# Tuning a minibinder against a 2Fe-2S ferredoxin

The target is a 2Fe-2S ferredoxin from Zoogloeaceae, one of a family of small electron carriers. Its site spans several strands, neighbouring loops and part of a helix, which a 94-residue minibinder meets with its own strands and loops.

Target sequence: MAKPEKHVFVCSHIHPPELGRPSCGACGGKDVAGAFYQQLKERELLGRFAITRTGCLGACSAGPVALVYPEGLMYGKLKPEDVATIIDEHLLGNQPVERLKVSAEVWG

Starting binder: GDKDFRVISDIEYSVRKKKGKYRVLFLHYFEYKGNVYPALLRIDVKKGKIIPTLVGWHNFEYDDYEDVMKLYKKSKHFKKFEKKSLKKLKKILN

Modelled complex:
């Protein structure tokens, strides 16, 4: 099997709430990752595109975040409702969703 | 062992720069027993110190992920991935 055409990495790390640090999991990272997986599966796009949950990518304050390769760009403040747009415009259409990107000064 | 792994891609990366600190996430793919896995290496650079970390993950499809990544981390393929990533890092920092 060849590597996927594009790969989405969603941070879903959760810190215990008493630590006081933001985490992507506490802000809905698991829900975002689940939405990617379910929609890619339903549309028979798994294999062509891949979705992986990760530990901390180091941008949890902008979370939930998704890092997309091969472009190496990061989306932030994601909601499950954003997933269909990313799949249609970026994964299938090769057009990054500019309104969802974290700033290039932060990731780029 | 080492012969069970096959590197199947070039190295891709993404950069985070914040207040003189860098974080670079390097990615390549390998095959192990018919399955394709990502390897995501995070290198943090701060105050001249370079700290590589192989990022852990949870896979939706493969339930042997943690065992495979433990074997991969010990392999010559990972050592080569880390070495090549550090070379790319030097170019990024210049």

All structures and outcomes here come from computed predictions, not from measurements. Each variant mutates the reference, the best binder so far, beginning with the starting sequence. Mutated residues always belong to the binder.

## 1. Positions 15 and 42

Q: What do Val15→Leu and Arg42→Ile, on the first and third strands, do?

A: They are predicted to be tolerated, and the reference stays. Leu15 gains a backbone hydrogen bond with target Gly108, while Ile42 loses arginine's bond to the target's Cys56 backbone. Gain and loss may cancel.

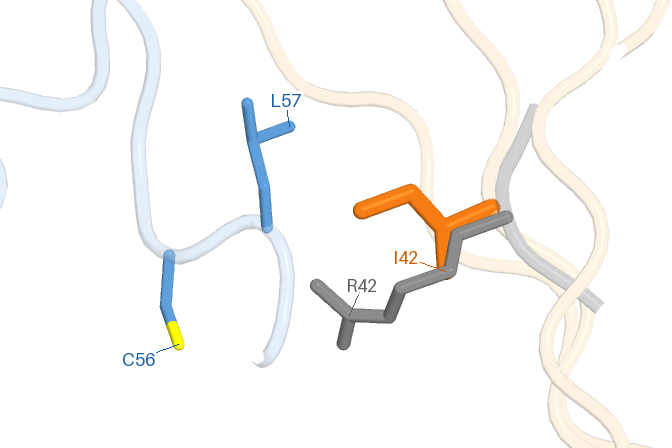
Arg42→Ile near target Cys56 and Leu57, with the old side chain gray, the new one orange and target residues blue. Each close-up shows one of several predicted models, with close polar atoms joined by dashes; the text counts only contacts that most of the models share.

## 2. Positions 14 and 42

Q: How do the strand mutations Ser14→Val and Arg42→Phe fare?

A: Predicted affinity hardly moves, so neither is kept. Val14 packs against target Tyr69 where serine offers a hydrogen bond, and Phe42 trades the bond to target Cys56 for contact with target Leu57. Nonpolar packing may compensate for the polar losses.

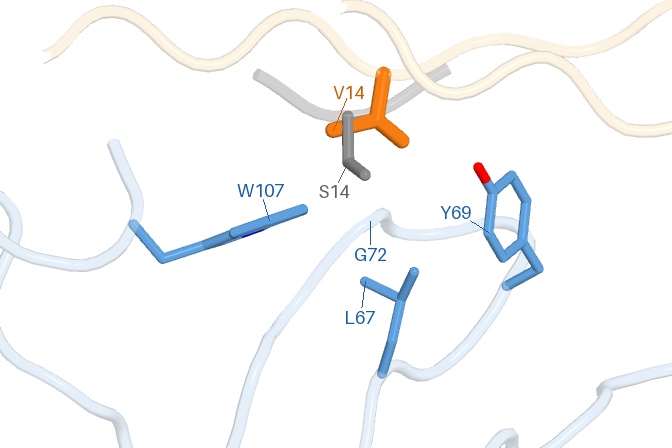
Ser14→Val among target Leu67, Tyr69, Gly72 and Trp107.

## 3. Positions 29 and 61

Q: What follows from Tyr29→Ile on the second strand and Glu61→Met in a loop?

A: The pair is expected to reduce affinity and is dropped. Tyr29 lies against target Lys3, Pro4 and His7, hydrogen-bonding to the last; isoleucine keeps only the histidine packing. Met61 adds contact with target Ile51, so the missing ring seems the likelier cause.

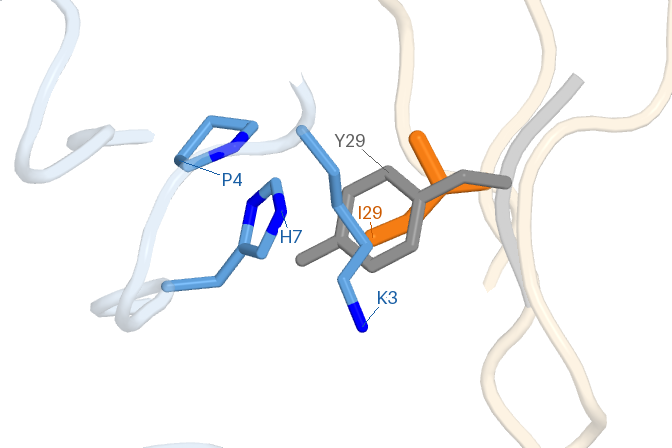
Tyr29→Ile beside target Lys3, Pro4 and His7.

## 4. Positions 14 and 16

Q: What if the first strand carries Ser14→His and Arg16→Lys?

A: Binding is predicted to stay about level, and the reference stands. His14 exchanges the hydrogen bond to target Tyr69 for bonds to the target backbone from Pro70 to Gly72. Lys16 bonds to the backbone of target Glu105 and Val106. Extra hydrogen bonds may bring little because polar groups must shed water to form them.

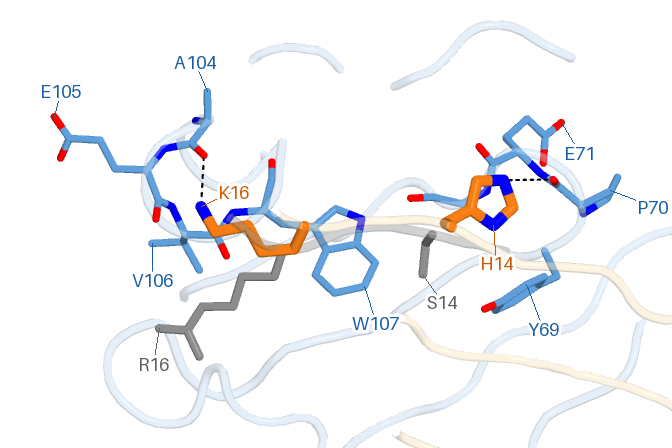
Ser14→His and Arg16→Lys with target Tyr69 through Gly72 and Ala104 through Trp107.

## 5. Positions 36 and 40

Q: How does the third strand take Val36→Gln and Leu40→Ile?

A: The variant is predicted to be neutral and is set aside. Gln36 adds hydrogen bonds to the backbone of target Met1 and Ala2, a chain end perhaps too mobile to reward them. Position 40 swaps one aromatic partner for another, target Tyr69 for Phe9.

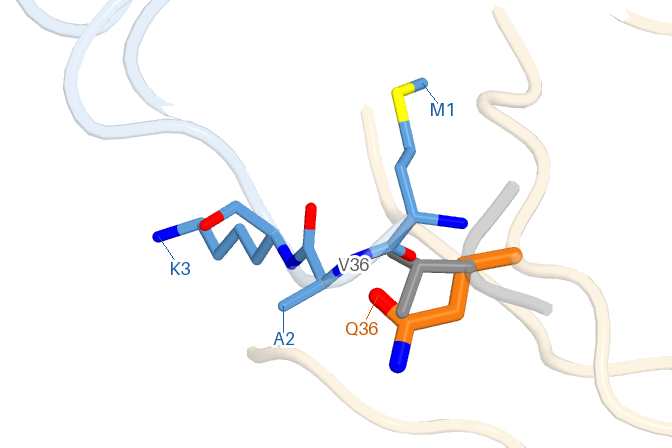
Val36→Gln next to target Met1, Ala2 and Lys3.

## 6. Positions 29 and 61

Q: What comes of Tyr29→Phe with Glu61→Tyr?

A: They are predicted to be tolerated, leaving the reference in place. Phe29 loses the hydrogen bond but still covers target Lys3, Pro4 and His7. Set beside variant 3, this suggests that the ring matters more than the hydroxyl. However, Tyr61 could mask a loss, since it reaches target Leu46 and bonds to the target's Ile51 backbone.

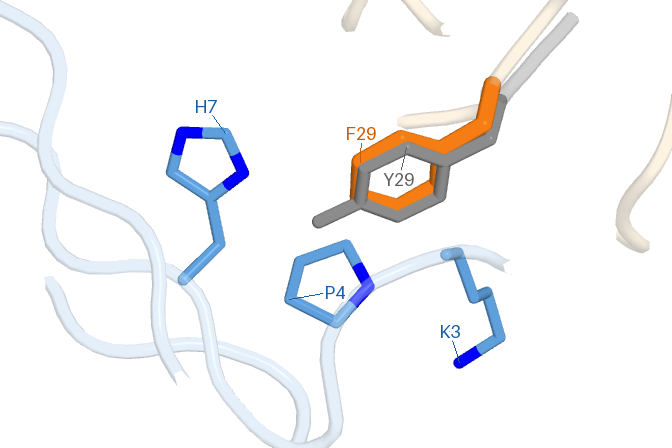
Tyr29→Phe beside target Lys3, Pro4 and His7.

## 7. Positions 56 and 57

Q: What happens with the loop mutations Gly56→Pro and Trp57→Gln?

A: They are predicted to strengthen binding, and this variant becomes the reference. Pro56 retains the backbone hydrogen bond with target Gly55, while Gln57 keeps tryptophan's contact with target Thr52 but not Thr54. These contacts do not explain the gain. Proline may stiffen the loop in its bound shape, though neither mutation is tested alone.

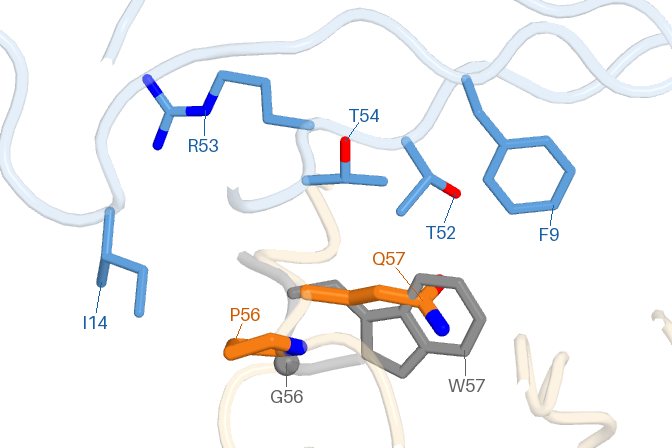
Gly56→Pro and Trp57→Gln near target Phe9, Thr52, Arg53 and Thr54.

## 8. Positions 14 and 16

Q: How do Ser14→Ala and Arg16→Phe compare with the reference?

A: Together they are expected to enhance affinity, and both carry forward. Ala14 gives up serine's hydrogen bonds and sits against target Tyr69 and Gly72. Where arginine contacts target Val106 and Trp107, Phe16 meets target Leu67, Met74 and Trp107. Burying this hydrophobic patch plausibly outweighs the lost bonds, although alanine may also contribute.

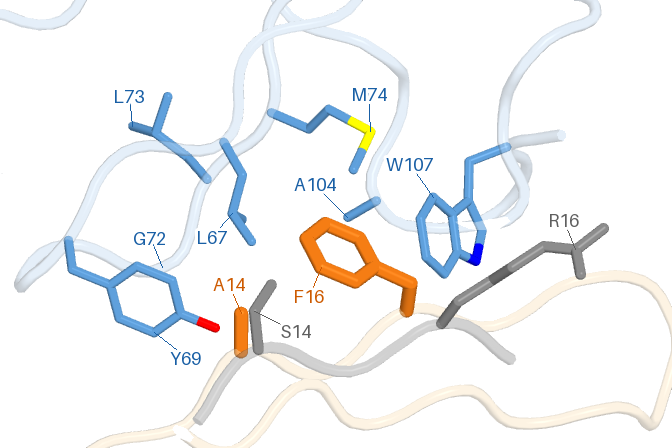
Ser14→Ala and Arg16→Phe among target Leu67, Tyr69, Gly72, Met74 and Trp107.

## 9. Positions 38, 58 and 59

Q: What about Pro38→Ser on the third strand, with His58→Glu and Asn59→His in the loop?

A: The combination is predicted to be advantageous and becomes the reference. Glu58 preserves the backbone hydrogen bond with target Arg53 and adds a salt bridge to its positive side chain. His59 settles against target Thr52, to which binder Gln57 now hydrogen-bonds, while Ser38 largely withdraws from target His7 and Phe9. Charge pairing is a plausible explanation, but it is not isolated.

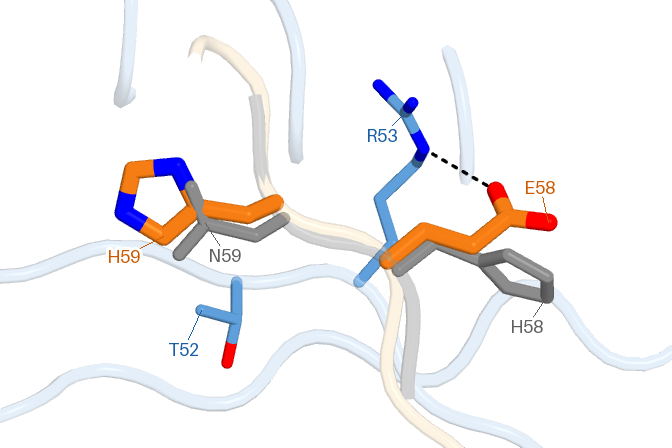
His58→Glu and Asn59→His with target Thr52 and Arg53.

## 10. Positions 14 and 16

Q: What is the effect of Ala14→Val and Phe16→Pro?

A: They are predicted to weaken binding and are discarded. Pro16 loses phenylalanine's current contacts with target Leu67, Met74 and Ala104, and Val14 leaves target Tyr69. Besides uncovering the hydrophobic patch, proline lacks a backbone amide hydrogen and may distort the strand.

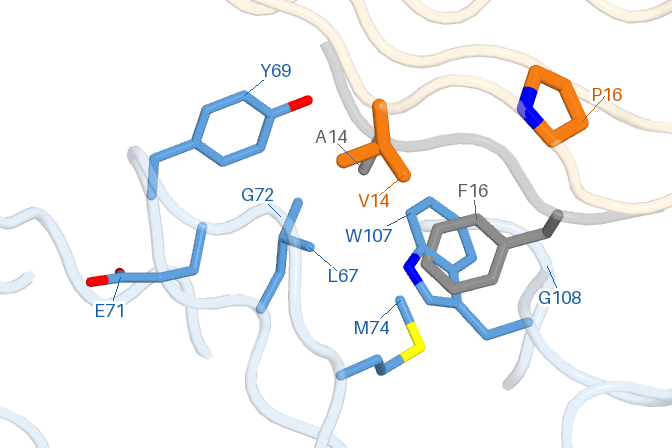
Ala14→Val and Phe16→Pro near target Leu67, Tyr69, Gly72 and Met74.

## 11. Positions 12, 27 and 61

Q: Where do the strand mutations Glu12→Leu and Leu27→Ile lead, alongside Glu61→Gly?

A: Affinity is expected to fall sharply, so the reference holds. Leu12 cannot form the salt bridge with target Lys3, and Gly61 loses both packing and a hydrogen bond with target Tyr37. Ile27 keeps leucine's partners, but binder Leu25 loses its backbone bond to target Tyr69. Any of these losses could contribute.

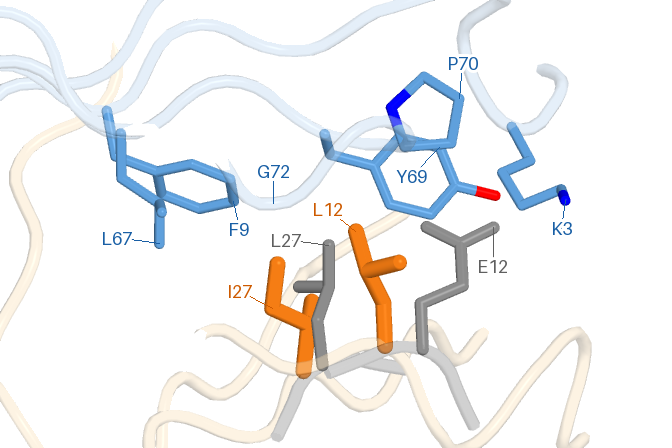
Glu12→Leu and Leu27→Ile with target Lys3, Phe9, Tyr69 and Pro70.

## 12. Positions 8 and 27

Q: How does Ile8→Glu, in a loop, combine with Leu27→Phe?

A: The pair is predicted to be damaging and is not retained. Position 8 only grazes target Lys3 either way, and Phe27 still meets target Phe9 and Tyr69. Elsewhere, binder Glu12 loses its salt bridge and binder Phe16 leaves target Leu67, suggesting that the bulkier ring may shift the fit.

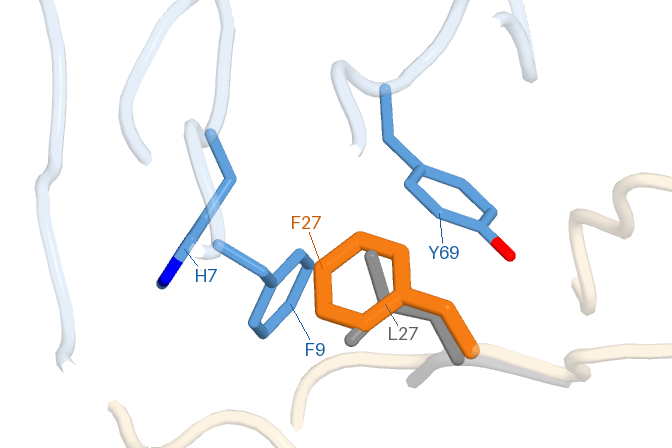
Leu27→Phe beside target His7, Phe9 and Tyr69.

## 13. Positions 42 and 56

Q: What results from Arg42→Ile with Pro56→His?

A: They are predicted to weaken binding greatly, and both are dropped. Ile42 loses the bond to target Cys56 and most contact with target Leu57, while His56 keeps the backbone bond with target Gly55. Since Ile42 is tolerated in variant 1, suspicion falls on losing proline's rigidity, though the surrounding sequence differs.

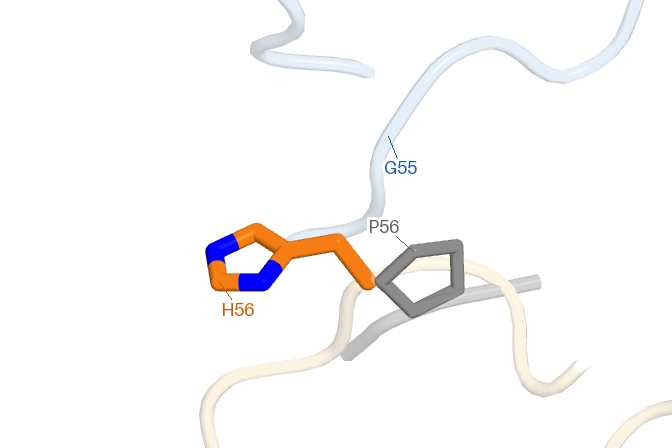
Pro56→His next to target Gly55.

## 14. Positions 12, 16 and 56

Q: How do Glu12→Ser, Phe16→Ile and Pro56→Leu fare together?

A: They are expected to reduce affinity, and the reference is unchanged. Ser12 forfeits the salt bridge with target Lys3. Ile16 touches target Met74 and Trp107 but misses Leu67, and Leu56 keeps its backbone bond without proline's constraint. The cost may be shared.

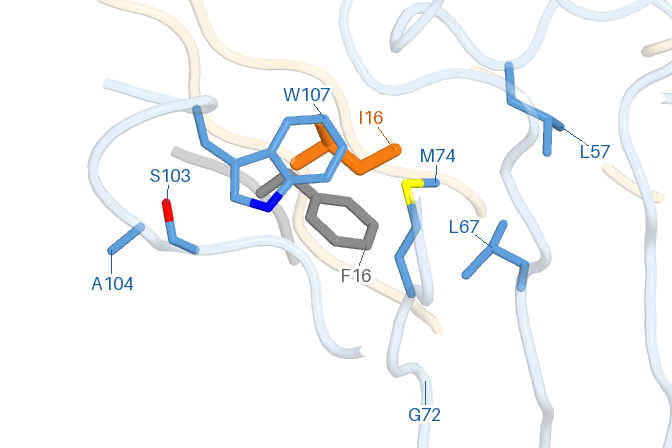
Phe16→Ile among target Leu67, Met74, Ala104 and Trp107.

## 15. Positions 25 and 29

Q: What do Leu25→Ala and Tyr29→Val do on the second strand?

A: They are predicted to be severely damaging and are rejected. Ala25 keeps the backbone bond to target Tyr69 but no longer reaches target Leu67. Val29 loses target Lys3 and His7 and merely brushes Pro4. The shorter side chains probably leave gaps in the interface.

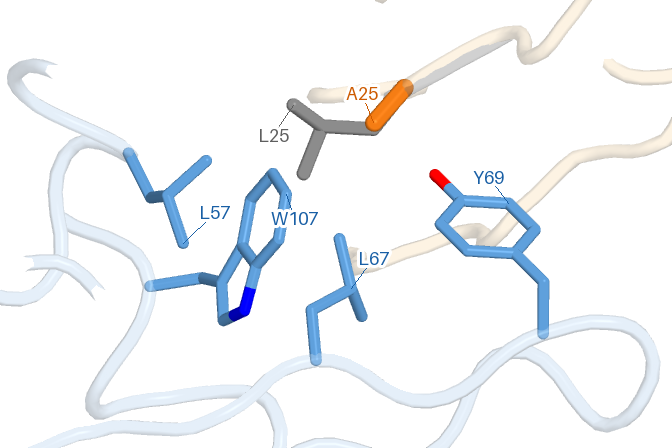
Leu25→Ala near target Leu57, Leu67, Tyr69 and Trp107.

## 16. Positions 23 and 62

Q: What follows from Arg23→Lys on the second strand and Tyr62→Ser in the loop?

A: Predicted binding is essentially unchanged, and the reference stays. Lys23 still rests against target Gly58 and Trp107, without arginine's hydrogen bond to the Gly58 backbone. Ser62 lets go of target Met1. Both lost interactions appear dispensable.

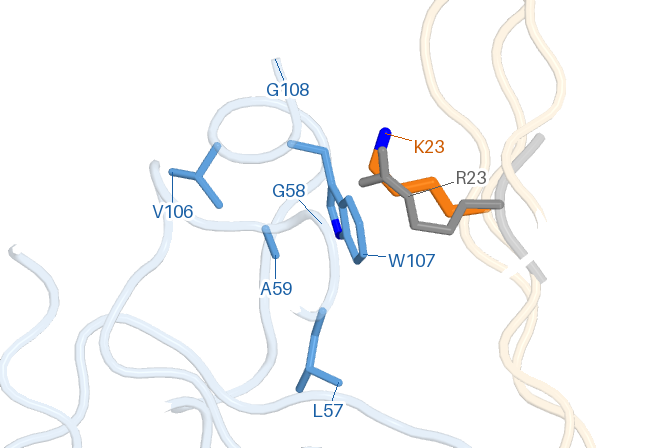
Arg23→Lys near target Leu57, Gly58 and Trp107.

## The resulting design

Variant 9 is the overall best, predicted to bind far better than the start, with a confidently modelled interface. It carries Ser14→Ala, Arg16→Phe, Pro38→Ser, Gly56→Pro, Trp57→Gln, His58→Glu and Asn59→His.

Final binder: GDKDFRVISDIEYAVFKKKGKYRVLFLHYFEYKGNVYSALLRIDVKKGKIIPTLVPQEHFEYDDYEDVMKLYKKSKHFKKFEKKSLKKLKKILN

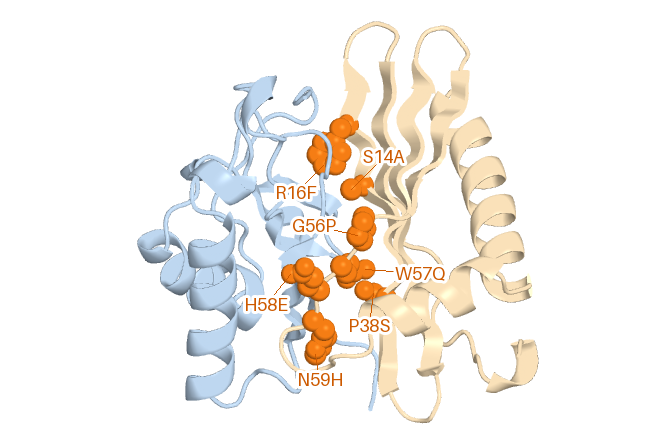
The final complex, with the target pale blue, the binder pale orange and side chains that differ from the start as orange spheres.

## What this target wants

On the binder's strands, the predictions favor fitted hydrophobic packing: Phe16 against target Leu67 and Met74, paired with a small Ala14; Leu25 against target Leu67; Leu27 against target Phe9 and Tyr69; and an aromatic ring at 29 beside target Lys3 and Pro4.

In the loop, they favor Pro56 with Gln57 and His59, and backbone hydrogen bonds to target Arg53 and Gly55. Binder Phe60 covers the target helix, though it is never varied. Glutamates at binder positions 12 and 58 complement target Lys3 and Arg53.

Because mutations come in groups, these assignments remain inferences. The predictions disfavor variants that shrink the side chains at 25 and 29, replace Phe16, Leu27 or Pro56, or break the Glu12 salt bridge, and they give little reward for merely adding hydrogen bonds.